Minibinder mutants against a Bacillota methylphosphotriester-DNA--protein-cysteine S-methyltransferase

Target sequence: MQTFRRIEVTKERQEDMTEKICSFWNYEKKDRPFNVLLAGVSYCDGTYRIERKPENLYSFEYIYSGKGMLVIDGQRLEPRAGDVYFLKRGIPHCYWSDEEEPWTKIWICFNGLMAEAMFSAYLDRTVYLMHNCDISGQMEALLQRLEQFDGDYDKMADETAVAVLEILQKLHNQGSSHTRTLPEQIKEWIDLHVEENVKLEQLCESLHYSRNHLINQFRNRYQITPYQYLREQKIEAAKRYLLYSGMSIQEIAERLSYTDENYFHSCFKEATGLTPGNFRKFGSVYPTEYGQKQ

Starting binder, 76 residues: MSREEIFREAVRIVEEILEALGVSEEIREEYRRALEKIEDLDEALEELRFIVQLVYRSHGATEEDLRPAIELLKQA

A model of the two together, with the target as the first chain:
């Protein structure tokens, strides 16, 4: 049974979001090794945002066009056209489209012990995004077969499991060259550890790279050193604590792992032109210079 | 439960979920109107099953949130 439709927002709203969905939730069986539950195409708009608590489904989501953000398992990722991202059982997530270039994506949701085994065998447990992994043809063929569902759920679910395995095998064979790049890994590690007293050497040891190699890769990609990036992220976090929390200046310095409050004051003033106290009092006195084009 | 009672209870569950997720009154009213236009109970049940999918994909409900509505709709 074909069950896809779009929901059209009233004419007073400027944007429409369309979901085309094949649904099989009515057919789910708890003891099946693999259940396909949903598959479809999302034509997102600039307001598309999902925040979801832990749940029991796995998902592939291939991006045809657009860009956006995915926050999952302590990682901040940027899925864009040609990428595949994964949602995994038990892992909460938040994702949203770019306001001006929202996603169009094809996806499938499934569960079962076989799904868990396939993900464990063919996808590194830390991978949620693969770049430039064109599985659109495989996803489209699968969706077309699902749309032709004739009532034999057990046969269709088994055939879907085979298709999912073939897709995972293809992605596995493409290897780590399609995962996060080294500069992106460094950036994500810094974002995760902003509030800690961490050294880049800890990351070097975990990734088995020299410090100079990491610095050069990051600088080539982002035009600043990873040390400068960390400093900037601490200042941005400090701004948010100053404006939106009741924390004292000393508490903020301690939260962000500055050695003492005086050092924090000096770093903050150097970065923003204001002491922390004056920034809290006046807020964002110096907005982004020319919030319009320059 | 009768099929009509199942329909009404599943609608109530879905509306509670949409409200808890902070879905706007305008969008919730669109769902209500879509269901109210349908006179045939079989067609109304199919529309509600689709709306359940939209609550998952477009509004961020979890499978656990939706399970009570899904289980009721299996009985109809």
């Amino acid at each position: 049974m074909q069950t896809f439709r779009r929901i059209e927002v009233t004419k007073e709203r400027q944007e429409d979001m369309t979901e085309k969905i094949c649904s099989f939730w009515n057919y789910e069986k708890k003891d099946r090794p693999f259940n396909v539950l949903l598959a479809g195409v999302s034509y997102c708009d600039g307001t598309y945002r999902i925040e979801r608590k832990p749940e029991n489904l796995y998902s592939f989501e291939y991006i045809y066009s657009g860009k956006g953000m995915l926050v999952i398992d302590g990682q901040r990722l940027e899925p864009r056209a040609g990428d595949v991202y994964f949602l995994k059982r038990g892992i909460p997530h938040c994702y949203w489209s770019d306001e001006e270039e929202p996603w169009t994506k094809i996806w499938i949701c499934f569960n079962g012990l076989m799904a868990e085994a396939m993900f464990s065998a063919y996808l590194d447990r830390t991978v949620y995004l693969m770049h430039n992994c064109d599985i659109s043809g495989q996803m489209e063929a699968l969706l077309q077969r699902l749309e032709q569902f004739d009532g034999d759920y057990d046969k269709m679910a088994d055939e879907t499991a085979v298709a999912v395995l073939e897709i995972l095998q293809k992605l596995h064979n493409q290897g780590s060259s399609h995962t996060r790049t080294l500069p992106e890994q460094i950036k994500e590690w810094i974002d995760l550890h902003v509030e800690e007293n961490v050294k880049l050497e800890q990351l070097c040891e975990s990734l088995h790279y020299s410090r100079n190699h990491l610095i050069n890769q990051f600088r080539n990609r982002y035009q600043i050193t990873p040390y400068q990036y960390l400093r900037e992220q601490k200042i941005e976090a400090a701004k948010r604590y100053l404006l939106y929390s009741g924390m004292s200046i000393q508490e903020i310095a301690e939260r962000l792992s500055y050695t003492d409050e005086n050092y924090f004051h000096s770093c903050f003033k150097e970065a923003t032109g204001l002491t922390p106290g004056n920034f809290r009092k006046f807020g964002s006195v110096y907005p982004t210079e020319y919030g319009q084009k320059q | 439960m009768s099929r009509e009672e199942i329909f009404r209870e599943a609608v109530r569950i879905v509306e509670e979920i949409l409200e808890a997720l902070g879905v706007s009154e305008e969008i919730r009213e669109e769902y209500r109107r879509a269901l109210e236009k349908i006179e045939d109970l079989d067609e109304a049940l199919e529309e509600l099953r689709f709306i359940v999918q939209l609550v998952y994909r477009s509004h961020g409900a979890t499978e656990e949130d939706l399970r009570p509505a899904i289980e009721l709709l299996k009985q109809a």

The site is a face of strands carrying target Glu19, Ile21, Ser23, Glu61 and Trp107, bordered by Trp25 in a helix and by loops carrying Arg5, Ile7 and Glu55. The binder meets it mainly with helices 3 and 4 and the loop between them. All structures and binding outcomes here come from computation, not measurement. Each mutant is made from the running best and compared with it.

Mutant 1. S58Q/K74R is worth a look, because it improves predicted binding. On helix 3, Gln58 keeps the serine's hydrogen bond to target Glu19, and its longer side chain also packs against target Met17 and Glu19. On helix 4, Arg74 adds hydrogen bonding to the backbone of target Trp25 and Asn26, where lysine only rested against Asn26. Either mutation could account for the gain, which comes despite binder Glu26 losing its salt bridge to target Arg13. Both are carried forward.

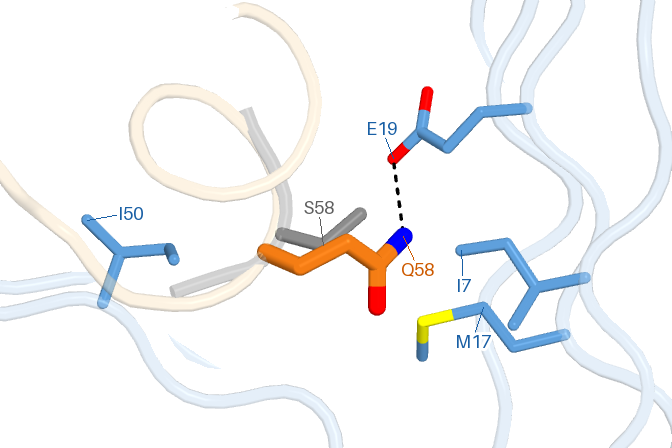
S58Q beside target Met17 and Glu19, with the old side chain gray, the new one orange and target residues blue. In every panel, a dashed line is a polar contact in that particular model; a bond that most other predictions lack is treated as absent in the text.

Mutant 2. The E46D variant's predicted affinity stays about level with the running best. Glu46, on helix 3, only grazes target Gln2, and the shorter aspartate makes no lasting contact, so there is probably little to lose. Glu46 stays.

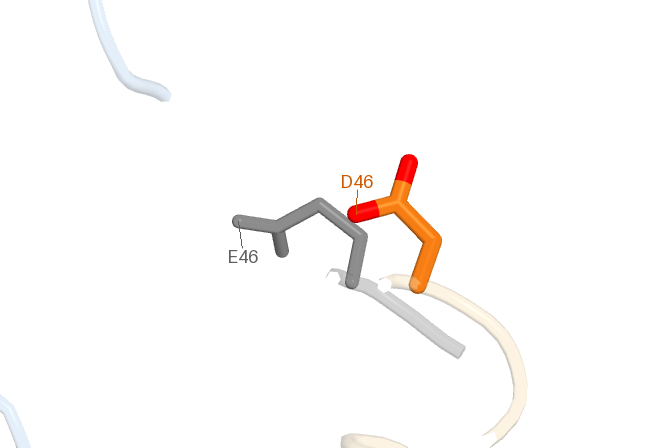
E46D, with no target residue near enough to draw.

Mutant 3. The modelled effect of E30T/F50Q is to reduce target engagement. Phe50, on helix 3, lies against target Arg5 and Ile21, whereas the polar glutamine keeps only Arg5. On helix 2, Thr30 gives up the glutamate's packing on target Thr10 and just brushes Glu8. Uncovering the hydrophobic Ile21 is a plausible cost, though the mutations are not separated. Neither is kept.

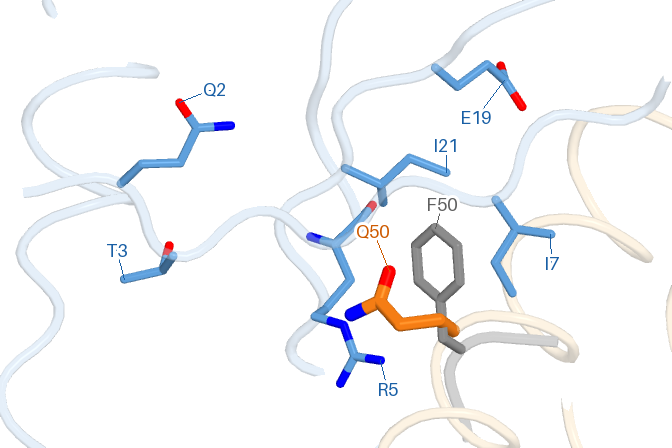
F50Q near target Arg5, Ile7 and Ile21.

Mutant 4. T62E/R67F deserves a look, because it greatly impairs predicted binding. Thr62, in the loop after helix 3, fits against target Arg52, Lys53 and Glu55. Glutamate hydrogen-bonds to the Lys53 backbone but loses Glu55, as does binder Tyr56, perhaps because the two acids repel. On helix 4, Phe67 gives up the arginine's salt bridge to target Glu28 and finds no new partner. Both are dropped.

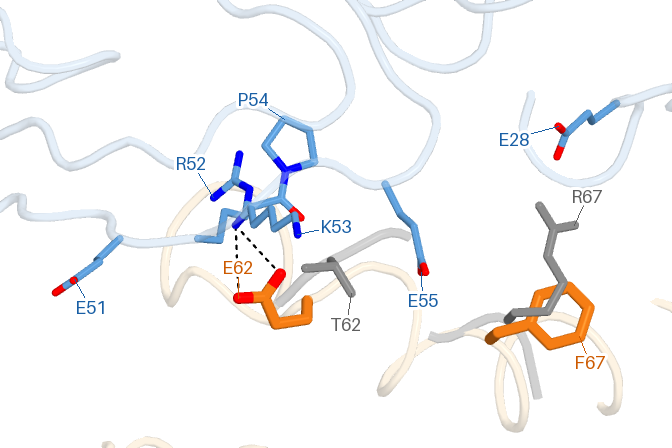
T62E/R67F with target Glu28, Arg52, Lys53 and Glu55.

Mutant 5. The I27T variant's affinity is expected to stay about the same. Neither isoleucine nor threonine at this helix 2 position makes steady contact with the target, which probably explains why added polarity matters little. Ile27 stays.

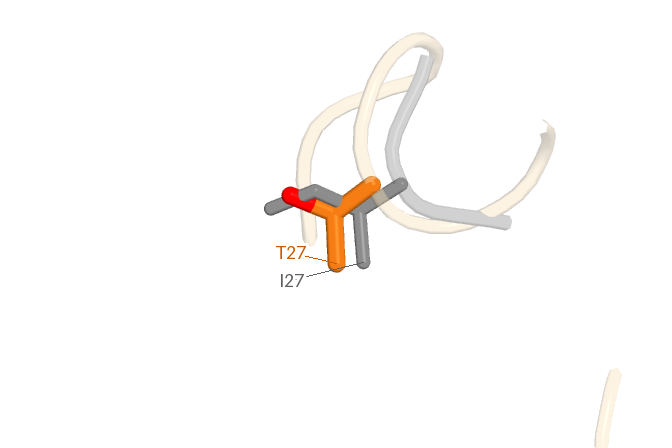
I27T, with no target residue within drawing range.

Mutant 6. With Q58K/I70P, predicted target engagement falls far below the running best. No reliable bound arrangement emerges, so the new contacts are unknown. The mutations remove Gln58, which touches target Met17 and Glu19, and Ile70, which packs against target Trp25. Proline lacks a backbone NH and may disrupt helix 4, but the lysine could also contribute. Neither is kept.

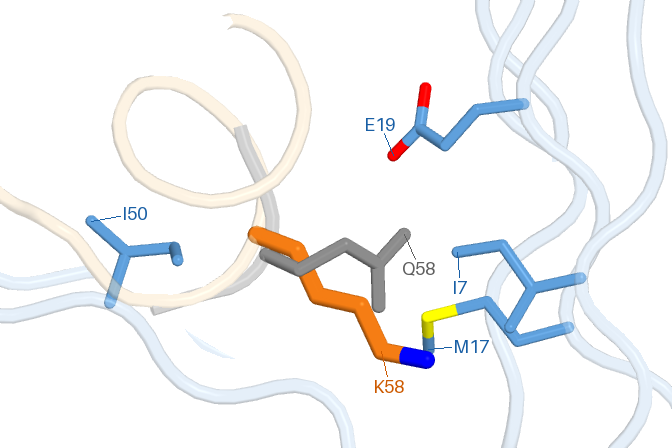
Q58K laid onto the earlier design's pose, near target Met17 and Glu19.

Mutant 7. E47D is worth a look, because it hardly moves predicted binding. Both acids form a salt bridge from helix 3 to target Arg5, whose long, flexible side chain can presumably accommodate the shorter partner. Glu47 stays.

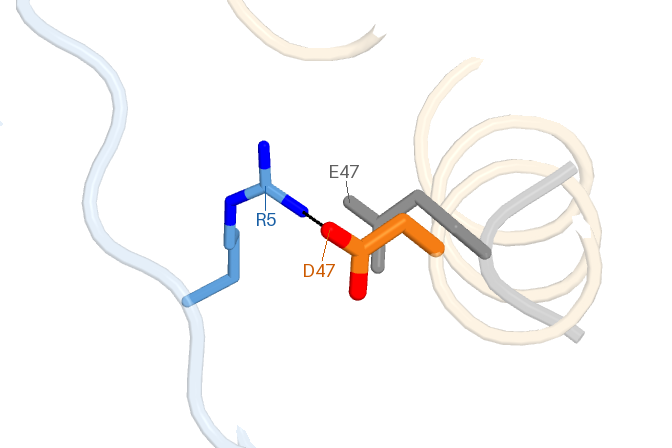
E47D beside target Arg5.

Mutant 8. The R49L variant's computed affinity remains close to the running best. Arginine and leucine alike only skim target Asn26 from helix 3, so the charge appears to do little here. Arg49 stays.

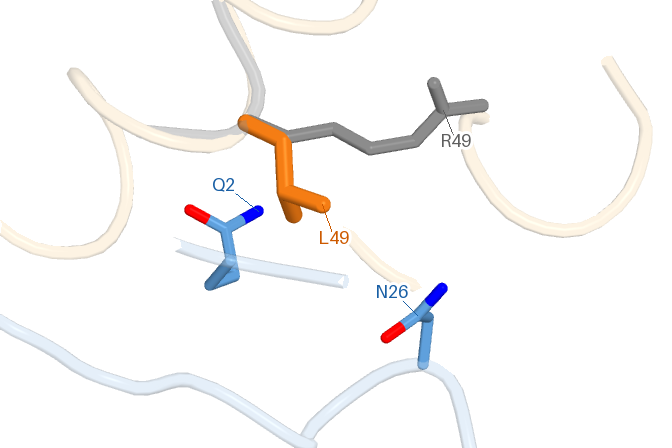
R49L near target Gln2 and Asn26.

Mutant 9. The predicted effect of E30N/L54Y is weaker target engagement. Tyr54, on helix 3, packs against target Ile7 and Glu19 just as leucine does, so its contacts show no clear penalty, although the ring may be too bulky. Asn30 loses the glutamate's packing on target Thr10 and only grazes Val9. Mutant 3 also loses Thr10, making it a possible shared cause. Both mutations are dropped.

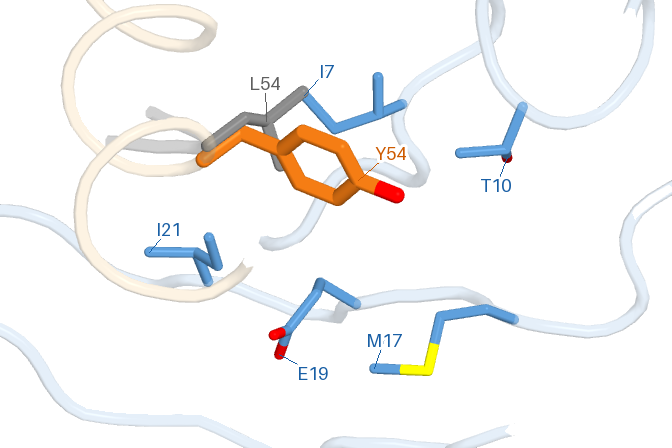
L54Y among target Ile7, Glu19 and Ile21.

Mutant 10. R57Q merits a look, because it impairs predicted binding. Arg57, on helix 3, forms a salt bridge with target Glu61 and lies against Trp107, close to the like charge of Lys105. Glutamine keeps Trp107, packs on target Glu19 and hydrogen-bonds to Ser42 and Tyr48, but cannot form the salt bridge. That charge pair seems to be worth more than the neutral contacts replacing it. Arg57 stays.

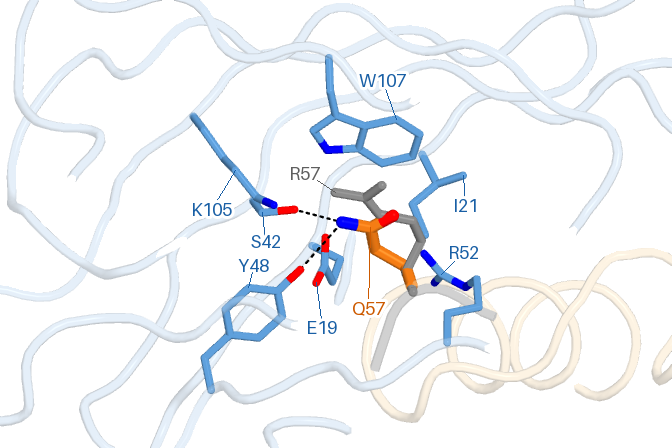
R57Q among target Ser42, Tyr48, Lys105 and Trp107.

Mutant 11. The R67K/R74K variant's predicted affinity holds roughly level. On helix 4, Lys67 loses the salt bridge to target Glu28, and Lys74 still touches target Asn26 but loses the backbone hydrogen bonding. These contacts therefore look dispensable, which points tentatively to Gln58 in mutant 1 and Glu62 in mutant 4 as the more influential mutations. Both arginines stay.

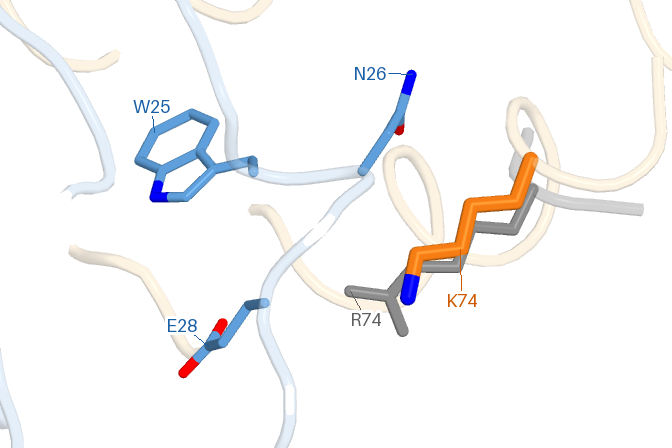
R74K beside target Trp25, Asn26 and Glu28.

Mutant 12. Under R57Q/T62S, modelled target engagement is greatly reduced. Gln57 again trades the salt bridge to target Glu61 for hydrogen bonds to Ser42 and Tyr48. Ser62, lacking threonine's methyl group, keeps target Lys53 but loses Arg52 and Glu55. The drop is larger than for R57Q alone, suggesting that the fit of Thr62 matters. Neither mutation is kept.

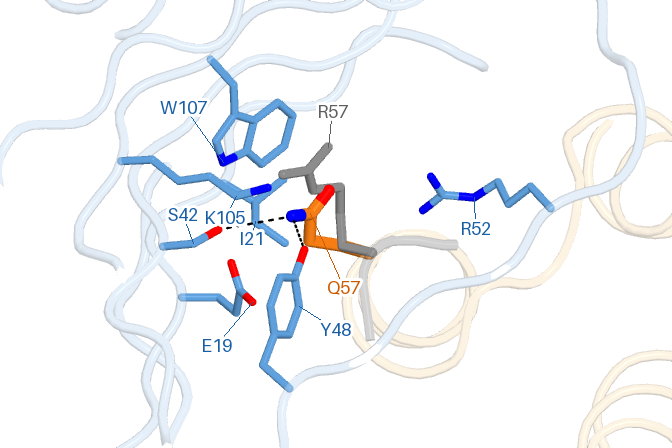
R57Q near target Ser42, Tyr48, Arg52 and Trp107.

Mutant 13. R57Q/Q58R is worth a look, because it weakens predicted binding. Gln57 loses target Glu61 as before. Arg58 retains the glutamine's packing, forms a salt bridge with target Glu19 and hydrogen-bonds to the Met17 backbone. The result resembles R57Q alone, so moving the positive charge one position along does not appear to replace Arg57. Both are dropped.

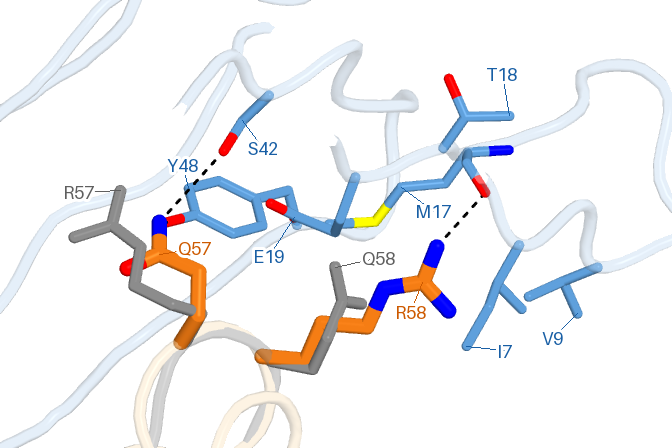
R57Q/Q58R with target Met17, Glu19, Ser42 and Tyr48.

Mutant 14. The L54M/Q58K variant's predicted affinity sinks far below the running best. Met54 preserves the leucine's contacts with target Ile7 and Glu19. Lys58 touches Glu19 but loses both the hydrogen bond to it and the packing on target Met17. Lysine also features in mutant 6 and is a reasonable suspect, though it is never tried alone. Charge is unlikely to be the whole reason, since Arg58 adds no evident penalty. Neither mutation is kept.

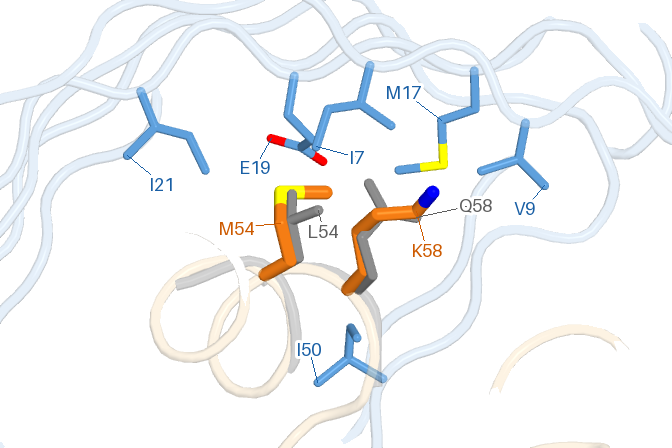
L54M/Q58K near target Ile7, Met17, Glu19 and Ile21.

Mutant 15. The computed effect of Q53A is improved target engagement. Gln53, in the middle of helix 3, packs against target Ile21, Ser23 and Trp25 and hydrogen-bonds to Ser23. Alanine keeps only Ile21, but binder Leu54 now reaches Ile21 too, binder Arg49 settles against target Asn26, and binder Arg74 gains a salt bridge to target Glu28. A small, helix-favoring residue probably lets the binder sit more snugly, outweighing the lost hydrogen bond. Q53A is carried forward.

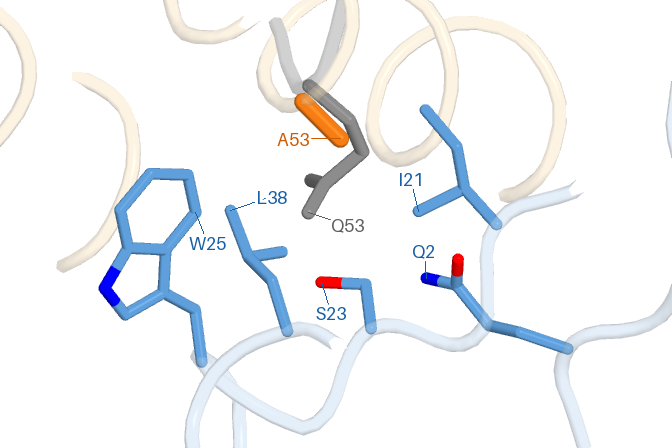
Q53A facing target Ile21, Ser23 and Trp25.

Mutant 16. E26K/R57Q deserves a look, because it lowers predicted affinity. On helix 2, Lys26 turns a like-charge approach to target Glu12 into a salt bridge. Gln57 touches target Ile21 and Trp107 and hydrogen-bonds to Ser42 and Tyr48, but again loses Glu61. The new charge pair apparently cannot make up for that loss. Neither mutation is kept.

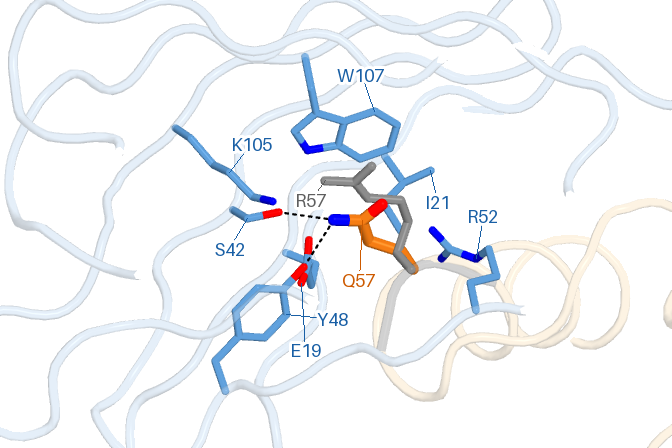
R57Q beside target Ile21, Ser42, Tyr48 and Trp107.

The best design overall is mutant 15, which carries Q53A/S58Q/K74R. It has a confidently modelled interface and is predicted to bind far better than the starting design.

Final binder: MSREEIFREAVRIVEEILEALGVSEEIREEYRRALEKIEDLDEALEELRFIVALVYRQHGATEEDLRPAIELLRQA

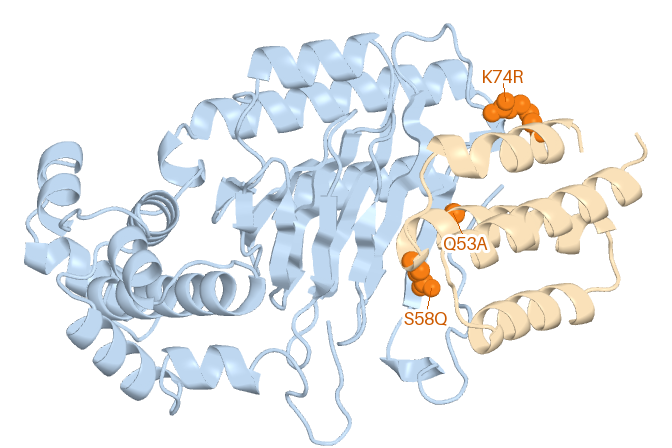
The final complex, with the target pale blue, the binder pale orange and the side chains that differ from the start as orange spheres.

Against this target, the predictions favor a helix 3 seated closely on the strands. The clearest preferences are a small side chain at binder position 53, over target Ile21, and arginine at 57, paired with target Glu61. Less directly, they favor threonine at 62 against the target's Lys53–Glu55 loop, glutamine at 58 against target Met17 and Glu19, and hydrophobic cover of target Ile21 and Ile7 by binder Phe50 and Leu54. Binder Val52, Tyr56, Leu66 and Ile70 surround target Trp25, though no mutant isolates their contributions.

The predictions tolerate the substitutions tried at binder positions 27, 46, 47 and 49, and lysines at 67 and 74. They argue against glutamine at 53 or 57. On the evidence of paired mutations only, they also disfavor lysine at 58, serine or glutamate at 62, proline at 70, and the replacements tried for Glu30, Phe50 and Leu54.